The antibody in this design run covers a patch of uroporphyrin-III C-methyltransferase made mostly of loops and helices, where exposed hydrophobic side chains sit beside charged ones. The binder is an Fv, the paired variable domains of a heavy chain and a light chain. All structures and outcomes here are predictions, with no experimental affinity data behind them.

Target sequence: MEHGIRIERVYSLAPGETGYRILVDRLWPRGISKAKLALDFWAKDLAPTPELRKWFSHRADRFEEFQTRYLAQLDAYDGANNFCTMCSDVLRNHDVLLLYAAKDEHNNQAVVLQAWLRQRLHR

Starting design: VH: EVQLVESGGGLVQPGGSLRLSCAASGFTFPPVSMTWVRQAPGKGLEWIGYIDLVLGPAYYASWAKSRSTISRDTSKNTVYLQMGSLRAEDMAVYYCARPVKAKISFMDAWGQGTTVTVSS VL: AIRMTQSPSSFSASTGDRVTITCQASESIDDSLSWYQQKPGKAPKLLIYYTDSLESGVPSRFSGSGSGTDFTLTISSLQPEDFATYYCAQEDDGDDDSVVFGGGTKVEIK

Structure prediction before any mutation:
């Protein structure tokens, strides 16, 4: 059985939802219990830089350029190969579940990371 | 079963340095981080720092930051602790420990420790 | 940085006693608090994580509770193998100074 890379907003996560849980936010989401989230890996250093996040400011009209800049960040990051290897190992037996806090479910960093990771793992 | 093995302890002189290794084996998934903790004779546990083994950054207790380096060899599942400017208070058993559940303070596996003795 | 004050520092108890050990944080913290047991010459062993969750293989006589600044480890009926030193540890979301241990509580046989 082949496992996939999924995205969920932390505030919409169903009780008991399966998958290896990776948070892609630099700051911990407000009002979310750490015990209830049951995070497997906090990828805060892989999240957009504070400068990029502040510039983007969740503006949908900036998402196309945000995507370009964030992909460049991911491509240049020394830890990128190790992250891909970890995710590949997880995907042998579990889904990878990318978690984010942003309200916009279409224009956020997790969407960009999902696409980037799928391309790097040929999925 | 996960095993963590520290090595590199021994006798050092004041002002000298240490370089300790932590080798990990027996895991289903490679560790995503590793922590160093020490314990002076008759004293409590003291956190030194940790390294994110996936993304690479290391972080330290304020007292250790200026003279410590935590690093890794990605090809060997091995983590290192280097500490310079050693003093008598650095005499301790040094442990590595594996954090779990994305929490660096939830360490479910520990090594046996390696002893560093600082000569007087 | 947050300081953890553990009390008592030591005490004597008998097999069968109910034992309570406390940790007090210098400021309010979330539920990222853990408890460790350490026997002489051995590495620490994780007992409880997230304040009240038992680690696998830990006997049910151990329990944790607390919130805010006050946290408690309880052993409902002390067994011979429970004479040890116990440590709490807290974690914040900071990069440096992210873990602080309590000073430890030594439980000795009366």
């Amino acid at each position: 059985m082949e496992h996939g890379i999924r995205i969920e907003r932390v505030y919409s996560l169903a009780p008991g939802e399966t998958g290896y849980r990776i948070l892609v936010d630099r700051l911990w989401p407000r009002g979310i219990s750490k015990a209830k989230l049951a995070l497997d890996f906090w990828a805060k250093d892989l999240a957009p830089t504070p400068e990029l996040r502040k510039w983007f400011s969740h503006r949908a009209d900036r998402f196309e350029e945000f995507q370009t800049r964030y992909l460049a960040q991911l491509d240049a990051y020394d830890g990128a190969n190790n992250f891909c290897t970890m995710c590949s190992d997880v995907l042998r037996n579990h889904d990878v579940l990318l978690l984010y806090a942003a309200k916009d479910e279409h224009n956020n960093q997790a969407v960009v990371l999902q696409a980037w990771l799928r391309q790097r793992l040929h999925r | 079963e996960v095993q963590l093995v520290e090595s590199g302890g021994g006798l050092v002189q004041p002002g000298g340095s240490l370089r300790l290794s932590c080798a990990a084996s027996g895991f289903t998934f490679p560790p995503v981080s590793m922590t160093w903790v020490r314990q002076a004779p008759g004293k409590g546990l003291e956190w030194i720092g940790y390294i994110d083994l996936v993304l690479g950054p290391a972080y330290y207790a304020s007292w250790a930051k200026s003279r410590s380096t935590i690093s890794r060899d990605t090809s060997k599942n091995t983590v290192y602790l280097q500490m310079g400017s050693l003093r008598a208070e650095d005499m301790a058993v040094y442990y590595c420990a594996r954090p779990v559940k994305a929490k660096i303070s939830f360490m479910d596996a520990w090594g046996q420790g390696t002893t560093v003795t600082v000569s007087s | 940085a947050i300081r953890m004050t553990q009390s008592p520092s030591s005490f004597s108890a008998s097999t069968g006693d109910r034992v309570t050990i406390t940790c007090q944080a210098s400021e309010s913290i979330d539920d990222s608090l853990s408890w460790y047991q350490q026997k002489p010459g051995k590495a620490p062993k994780l007992l409880i994580y997230y304040t009240d969750s038992l680690e696998s293989g830990v006997p049910s006589r151990f329990s944790g509770s607390g919130s805010g600044t006050d946290f408690t480890l309880t052993i409902s009926s002390l067994q011979p193998e429970d004479f040890a030193t116990y440590y709490c540890a807290q974690e914040d979301d900071g990069d440096d100074d992210s873990v602080v241990f309590g000073g430890g509580t030594k439980v000795e046989i009366k």

Residues are numbered sequentially along each chain, without an antibody numbering scheme. At the start, the heavy chain lies over the target's F41, F83 and M86, while the light chain meets its lysines K34 and K44. Each variant is made from the best design so far and compared with it.

## Variant 1: heavy-chain P57D

Heavy-chain P57, in CDR-H2, grazes the target's D45 and Y77. Changing it to aspartate makes the modelled interaction weaker, and the starting design stays.

The variant has no reliably predicted binding position, so its contacts cannot be read. Losing proline may loosen the loop, and the new negative charge may repel the target's D45.

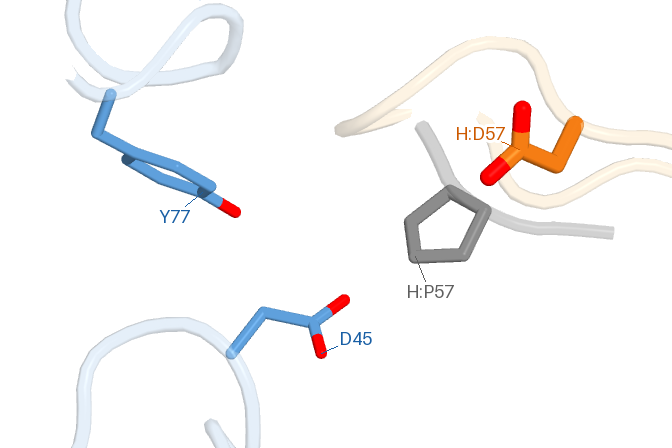
Heavy-chain P57D beside the target's D45 and Y77, with the old side chain in gray, the new one in orange and target residues in blue. Each close-up shows one of several predicted models, with close polar atoms joined by dashes; some don't hold up in repeat predictions, and the text doesn't count them.

## Variant 2: light-chain Y50W/D93N

Light-chain Y50, in CDR-L2, rests against the target's K34 and A35 and hydrogen-bonds to the K34 backbone. Light-chain D93, in CDR-L3, forms a salt bridge with K34, touches W42 and makes a backbone hydrogen bond with K44. With both changed, the predicted interaction weakens, and the pair is dropped.

Tryptophan keeps the packing but loses the hydrogen bond, while asparagine only brushes K34. Heavy-chain A102 also loses touch with the target's D40. The missing polar bonds are a likely cause, though the two changes cannot be judged separately.

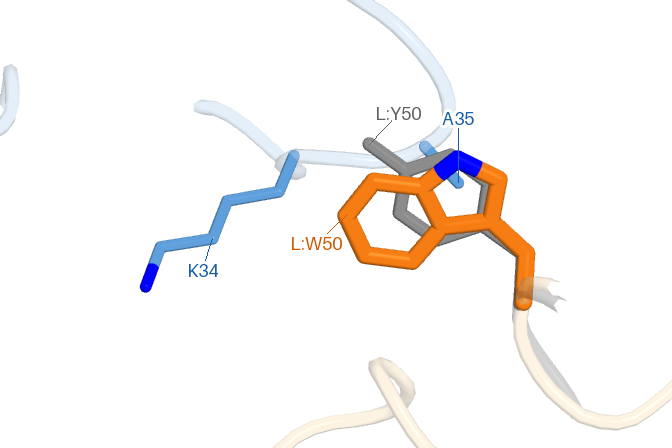
Light-chain Y50W with the target's K34 and A35.

## Variant 3: heavy-chain D52N

Heavy-chain D52, in CDR-H2, lies against the target's F41. Asparagine is nearly the same shape without the charge. The modelled interaction gets stronger, and D52N is carried forward.

N52 still meets F41, and heavy-chain F29 shifts contact from the target's H94 to D89. A neutral amide is plausibly easier to bury beside an aromatic ring than a carboxylate, which is costly to strip of water.

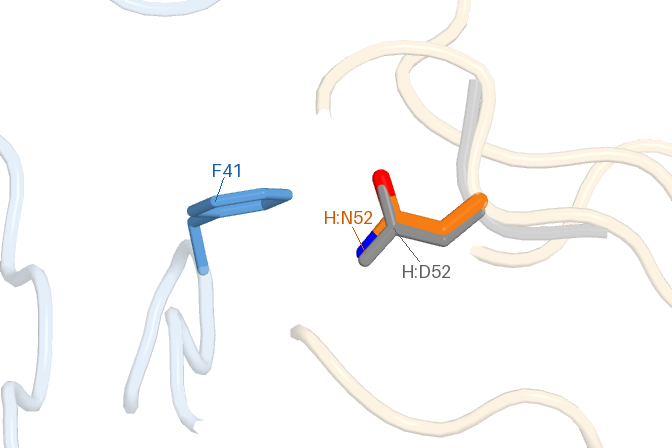
Heavy-chain D52N next to the target's F41.

## Variant 4: heavy-chain V32T, light-chain S53R

Heavy-chain V32, in CDR-H1, contacts the target's F41 and M86, whereas light-chain S53, in CDR-L2, has no consistent partner. Together the changes strengthen the predicted interaction, and both join the best design so far.

Threonine holds on to F41 but loses M86. Arginine reaches the target's A35, lying against it and hydrogen-bonding to its backbone. That added reach could explain the gain, but neither change is tested alone.

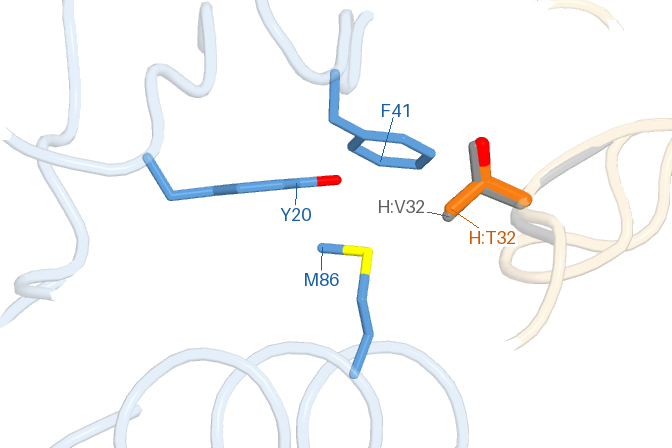
Heavy-chain V32T among the target's Y20, F41 and M86.

## Variant 5: heavy-chain F29S

The ring of heavy-chain F29, in CDR-H1, leans on the target's D89 and V90. With serine in its place, the modelled interaction is about as strong as before, and F29 stays.

Serine makes no lasting contact with the target. Since so large a side chain can go at little apparent cost, this edge of the interface probably contributes little.

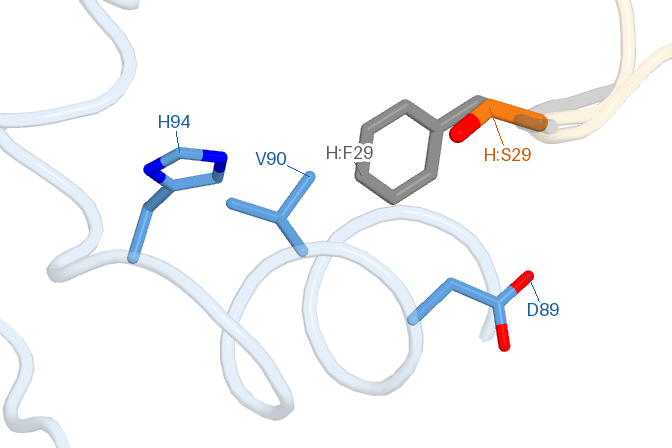
Heavy-chain F29S near the target's D89, V90 and H94.

## Variant 6: heavy-chain Y59W

Heavy-chain Y59, in CDR-H2, hydrogen-bonds to the target's D45 in the starting design, but only skims it in the best design so far. Tryptophan gives a weaker predicted interaction and is not kept.

W59 finds no stable partner. Heavy-chain L55 loses the target's D45, and light-chain D93 loses W42 and its hydrogen bond with K44. Heavy-chain T32 and A102 gain contacts with M86 and D40, respectively. The bulkier ring may shift the binder enough to cost more than it gains.

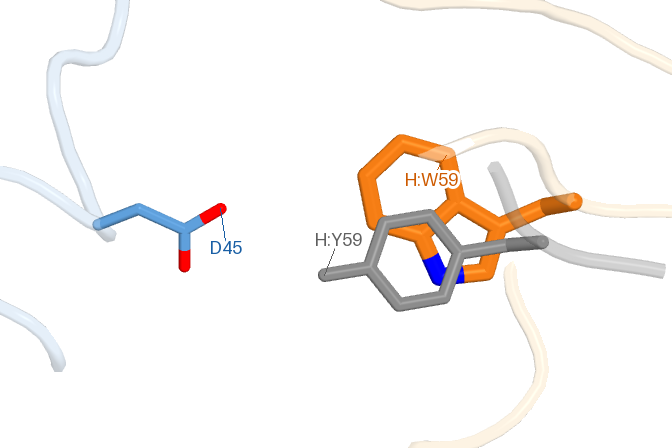
Heavy-chain Y59W and the target's D45.

## Variant 7: heavy-chain N52T

In the current model, heavy-chain N52 touches the target's F41 only lightly. When it becomes threonine, the modelled interaction gets much weaker, so asparagine remains.

T52 has no regular target contact. Heavy-chain P30 picks up the target's D89, but heavy-chain A102 loses D40, and light-chain D93 loses W42 and K44. Being neutral is evidently not enough here. Threonine branches close to the backbone and may disturb a loop shape that asparagine and aspartate both allow.

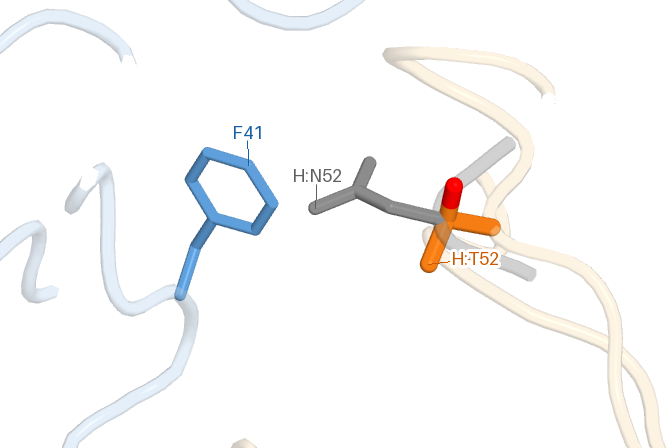
Heavy-chain N52T beside the target's F41.

## Variant 8: heavy-chain Y59F, light-chain Y50L

Two tyrosines change at once: heavy-chain Y59, which skims the target's D45, and light-chain Y50, which lies on K34 and A35 and bonds to the K34 backbone. The result is a far weaker predicted interaction, and both tyrosines stay.

F59 still skims D45, and L50 keeps the packing without the hydrogen bond. Both replacements tried at light-chain 50 lose that bond, which suggests the hydroxyl matters, although each comes with a second change.

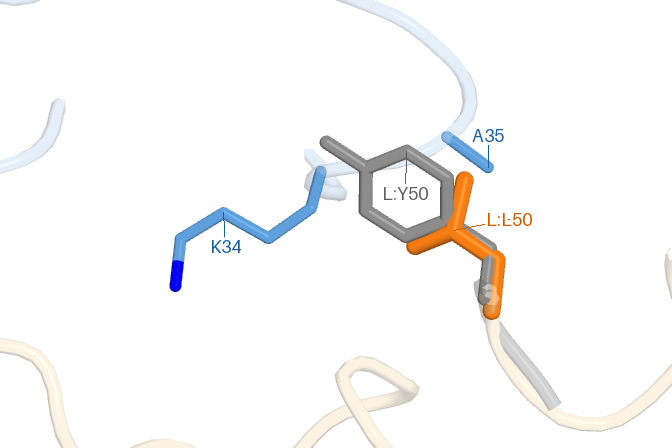
Light-chain Y50L against the target's K34 and A35.

## Variant 9: light-chain D31N

Light-chain D31, in CDR-L1, hydrogen-bonds to the backbone of the target's A35. Asparagine weakens the modelled interaction sharply and is discarded.

N31 only grazes A35. Light-chain D93 loses the target's W42, and heavy-chain K103 now presses against the target's K34, bringing two positive side chains together. That rearrangement may add to the cost of the lost bond, but the contacts do not clearly account for so large a drop.

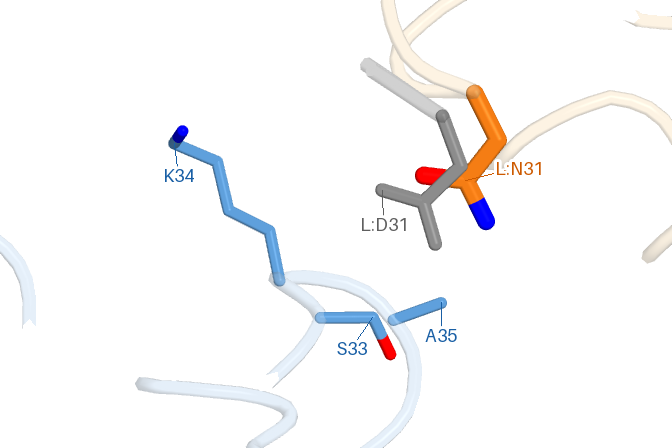
Light-chain D31N by the target's S33, K34 and A35.

## Variant 10: heavy-chain V54I

Heavy-chain V54, in CDR-H2, nestles among the target's F41, N82, F83 and M86, with a backbone hydrogen bond to N82. Isoleucine leaves the predicted interaction essentially unchanged, so valine is retained.

I54 makes the same contacts. This largely hydrophobic site seems to have room for an extra carbon without rewarding it.

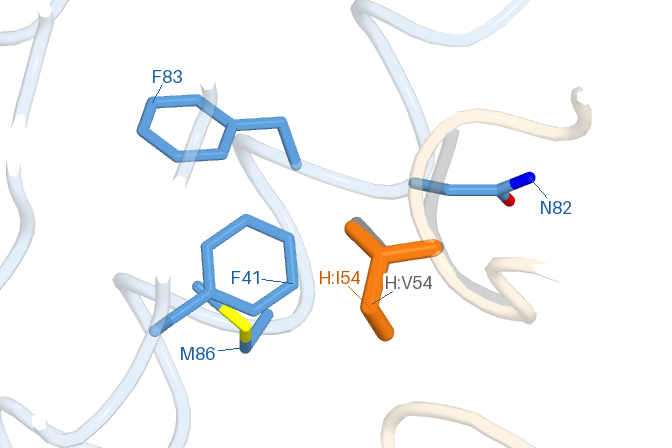
Heavy-chain V54I amid the target's F41, N82, F83 and M86.

## Variant 11: light-chain D30N/D93E

Light-chain D30, in CDR-L1, and D93 both form salt bridges with the target's K34, and D93 also contacts W42 and K44. The modelled interaction becomes much weaker with this pair, and neither change is adopted.

N30 gives up its salt bridge and hardly meets K34. The longer E93 keeps its bonds with K34 and K44, but lies against W28 and K34 instead of W42. Less negative charge around the lysine, a poorer fit for glutamate, or both could be responsible.

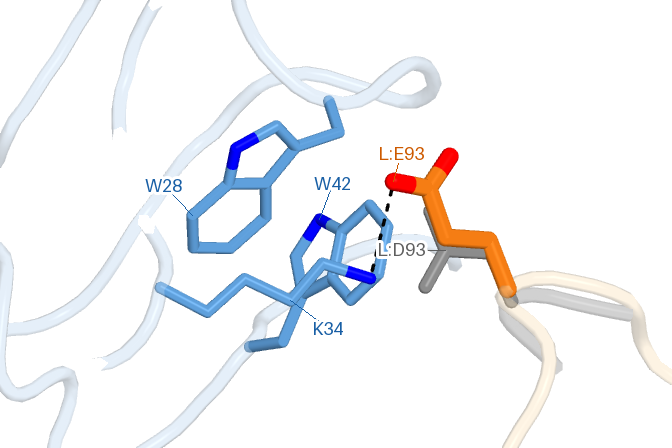
Light-chain D93E with the target's W28, K34 and W42.

## Variant 12: heavy-chain N52R/L53M

These CDR-H2 neighbours make only glancing contacts, heavy-chain N52 with the target's F41 and heavy-chain L53 with N82. Changing both brings a steep fall in the predicted strength of the interaction, and the best design so far stands.

The variant's placement on the target is too uncertain to give contacts. A long, charged arginine may not fit where the compact amide sat, but methionine could share the blame.

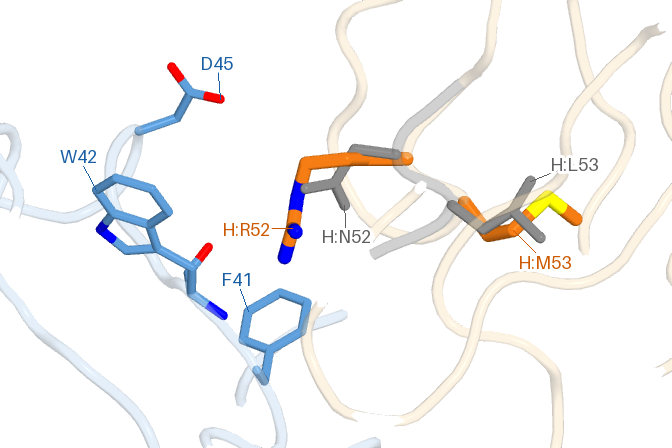
Heavy-chain N52R/L53M laid onto the earlier design's pose, with the target's F41, W42 and D45.

## Variant 13: heavy-chain K103E

Heavy-chain K103, in CDR-H3, holds its positive charge close to the target's K34. Glutamate reverses that charge. The modelled interaction gets stronger, and K103E is carried forward.

E103 rests against K34 without forming a salt bridge, so relief of repulsion is the likeliest explanation. Heavy-chain K101 gains packing and a hydrogen bond at the target's A38, and heavy-chain T32 reaches M86. The gain comes despite losses: light-chain D30 gives up its salt bridge with K34, light-chain D93 leaves W42, and heavy-chain L55 leaves D45.

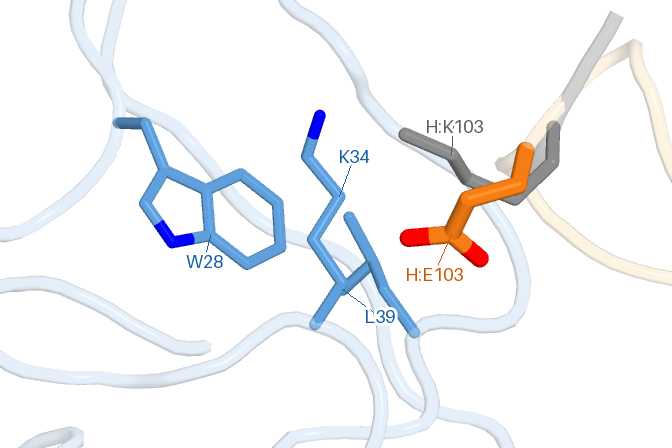
Heavy-chain K103E near the target's W28, K34 and L39.

## Variant 14: heavy-chain S33A, light-chain D97P

Heavy-chain S33, in CDR-H1, has no consistent target contact, and light-chain D97, in CDR-L3, just brushes the target's K44. The predicted interaction holds roughly level, and the changes are set aside.

Neither new residue engages the target, though light-chain D93 regains W42. Both positions appear peripheral to the interface.

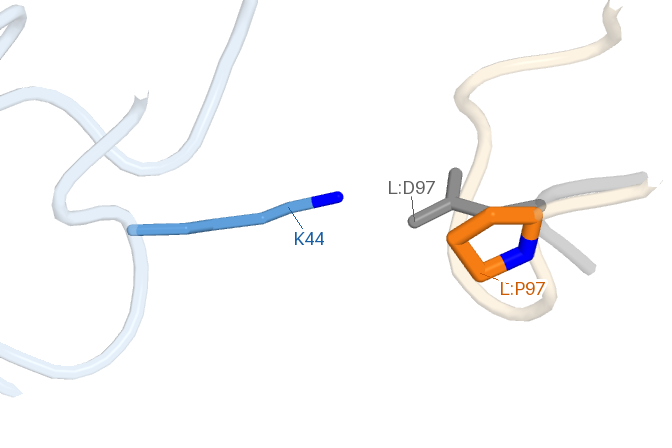
Light-chain D97P and the target's K44.

## Variant 15: light-chain D31L

Light-chain D31 now hydrogen-bonds to the target's S33 and to the backbone of K34 and A35, and also lies against A35. Leucine makes little difference to the modelled interaction, and aspartate stays.

L31 loses all these contacts. Heavy-chain K101 also leaves the target's A38 and light-chain D30 stops packing against K34, while heavy-chain L55 gains D45 and F83. The contacts do not explain why leucine is tolerated when asparagine was so costly. The two are tested on different backgrounds, and K103E may have made the charge at light-chain 31 less important.

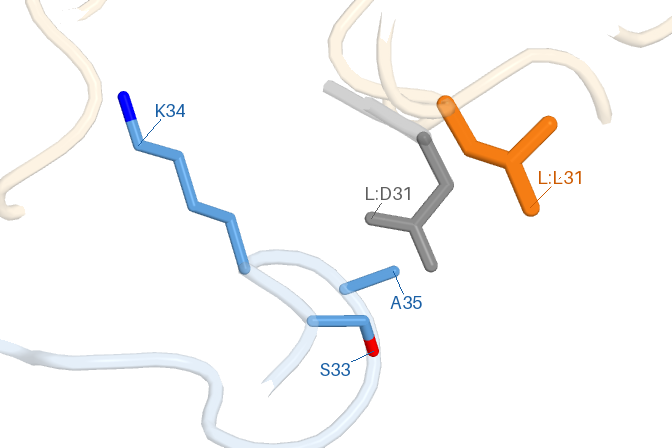
Light-chain D31L beside the target's S33, K34 and A35.

## What this target wants

The best design overall is variant 13, which carries heavy-chain V32T/D52N/K103E and light-chain S53R. Its modelled interaction is much stronger than the starting design's, and its interface is predicted with confidence.

Final design: VH: EVQLVESGGGLVQPGGSLRLSCAASGFTFPPTSMTWVRQAPGKGLEWIGYINLVLGPAYYASWAKSRSTISRDTSKNTVYLQMGSLRAEDMAVYYCARPVKAEISFMDAWGQGTTVTVSS VL: AIRMTQSPSSFSASTGDRVTITCQASESIDDSLSWYQQKPGKAPKLLIYYTDRLESGVPSRFSGSGSGTDFTLTISSLQPEDFATYYCAQEDDGDDDSVVFGGGTKVEIK

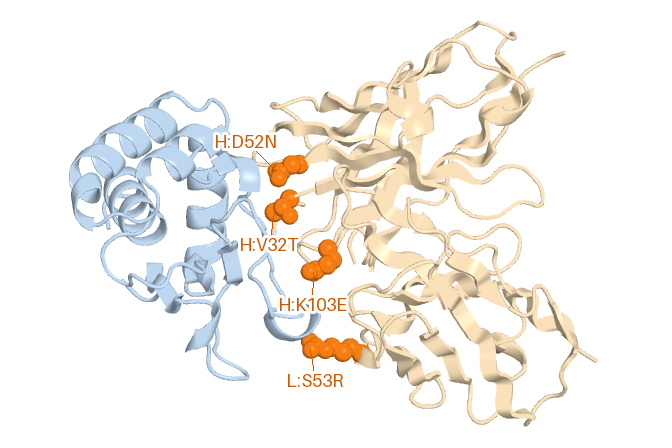
The whole final complex, with the target in pale blue, the binder in pale orange and the side chains that differ from the start as orange spheres.

Over the target's F41, Y77, F83 and M86, the predictions favor compact, uncharged side chains. Heavy-chain V54 and L55 supply hydrophobic packing, with isoleucine doing about as well at 54, and heavy-chain T32 and A102 also meet F41. Asparagine is the best residue tried at heavy-chain 52. Nearby, heavy-chain K101 pairs with the target's D40 and heavy-chain Y59 bonds to D45.

Around the target's K34 and A35, they favor acidic side chains and hydrogen bonds to the exposed backbone. Heavy-chain E103 and light-chain D30, D31 and D93 surround the lysine, with D93 providing the final salt bridge. Light-chain Y50 packs alongside, and light-chain R53 reaches the A35 backbone.

The predictions argue against lysine at heavy-chain 103, threonine at heavy-chain 52, aspartate at heavy-chain 57, tryptophan at heavy-chain 59 and, at least alongside heavy-chain K103, asparagine at light-chain 31. Paired changes that remove light-chain Y50 or alter light-chain D93 also fare badly, as does heavy-chain N52R/L53M. Heavy-chain 29 and 33 and light-chain 97 appear to leave more freedom.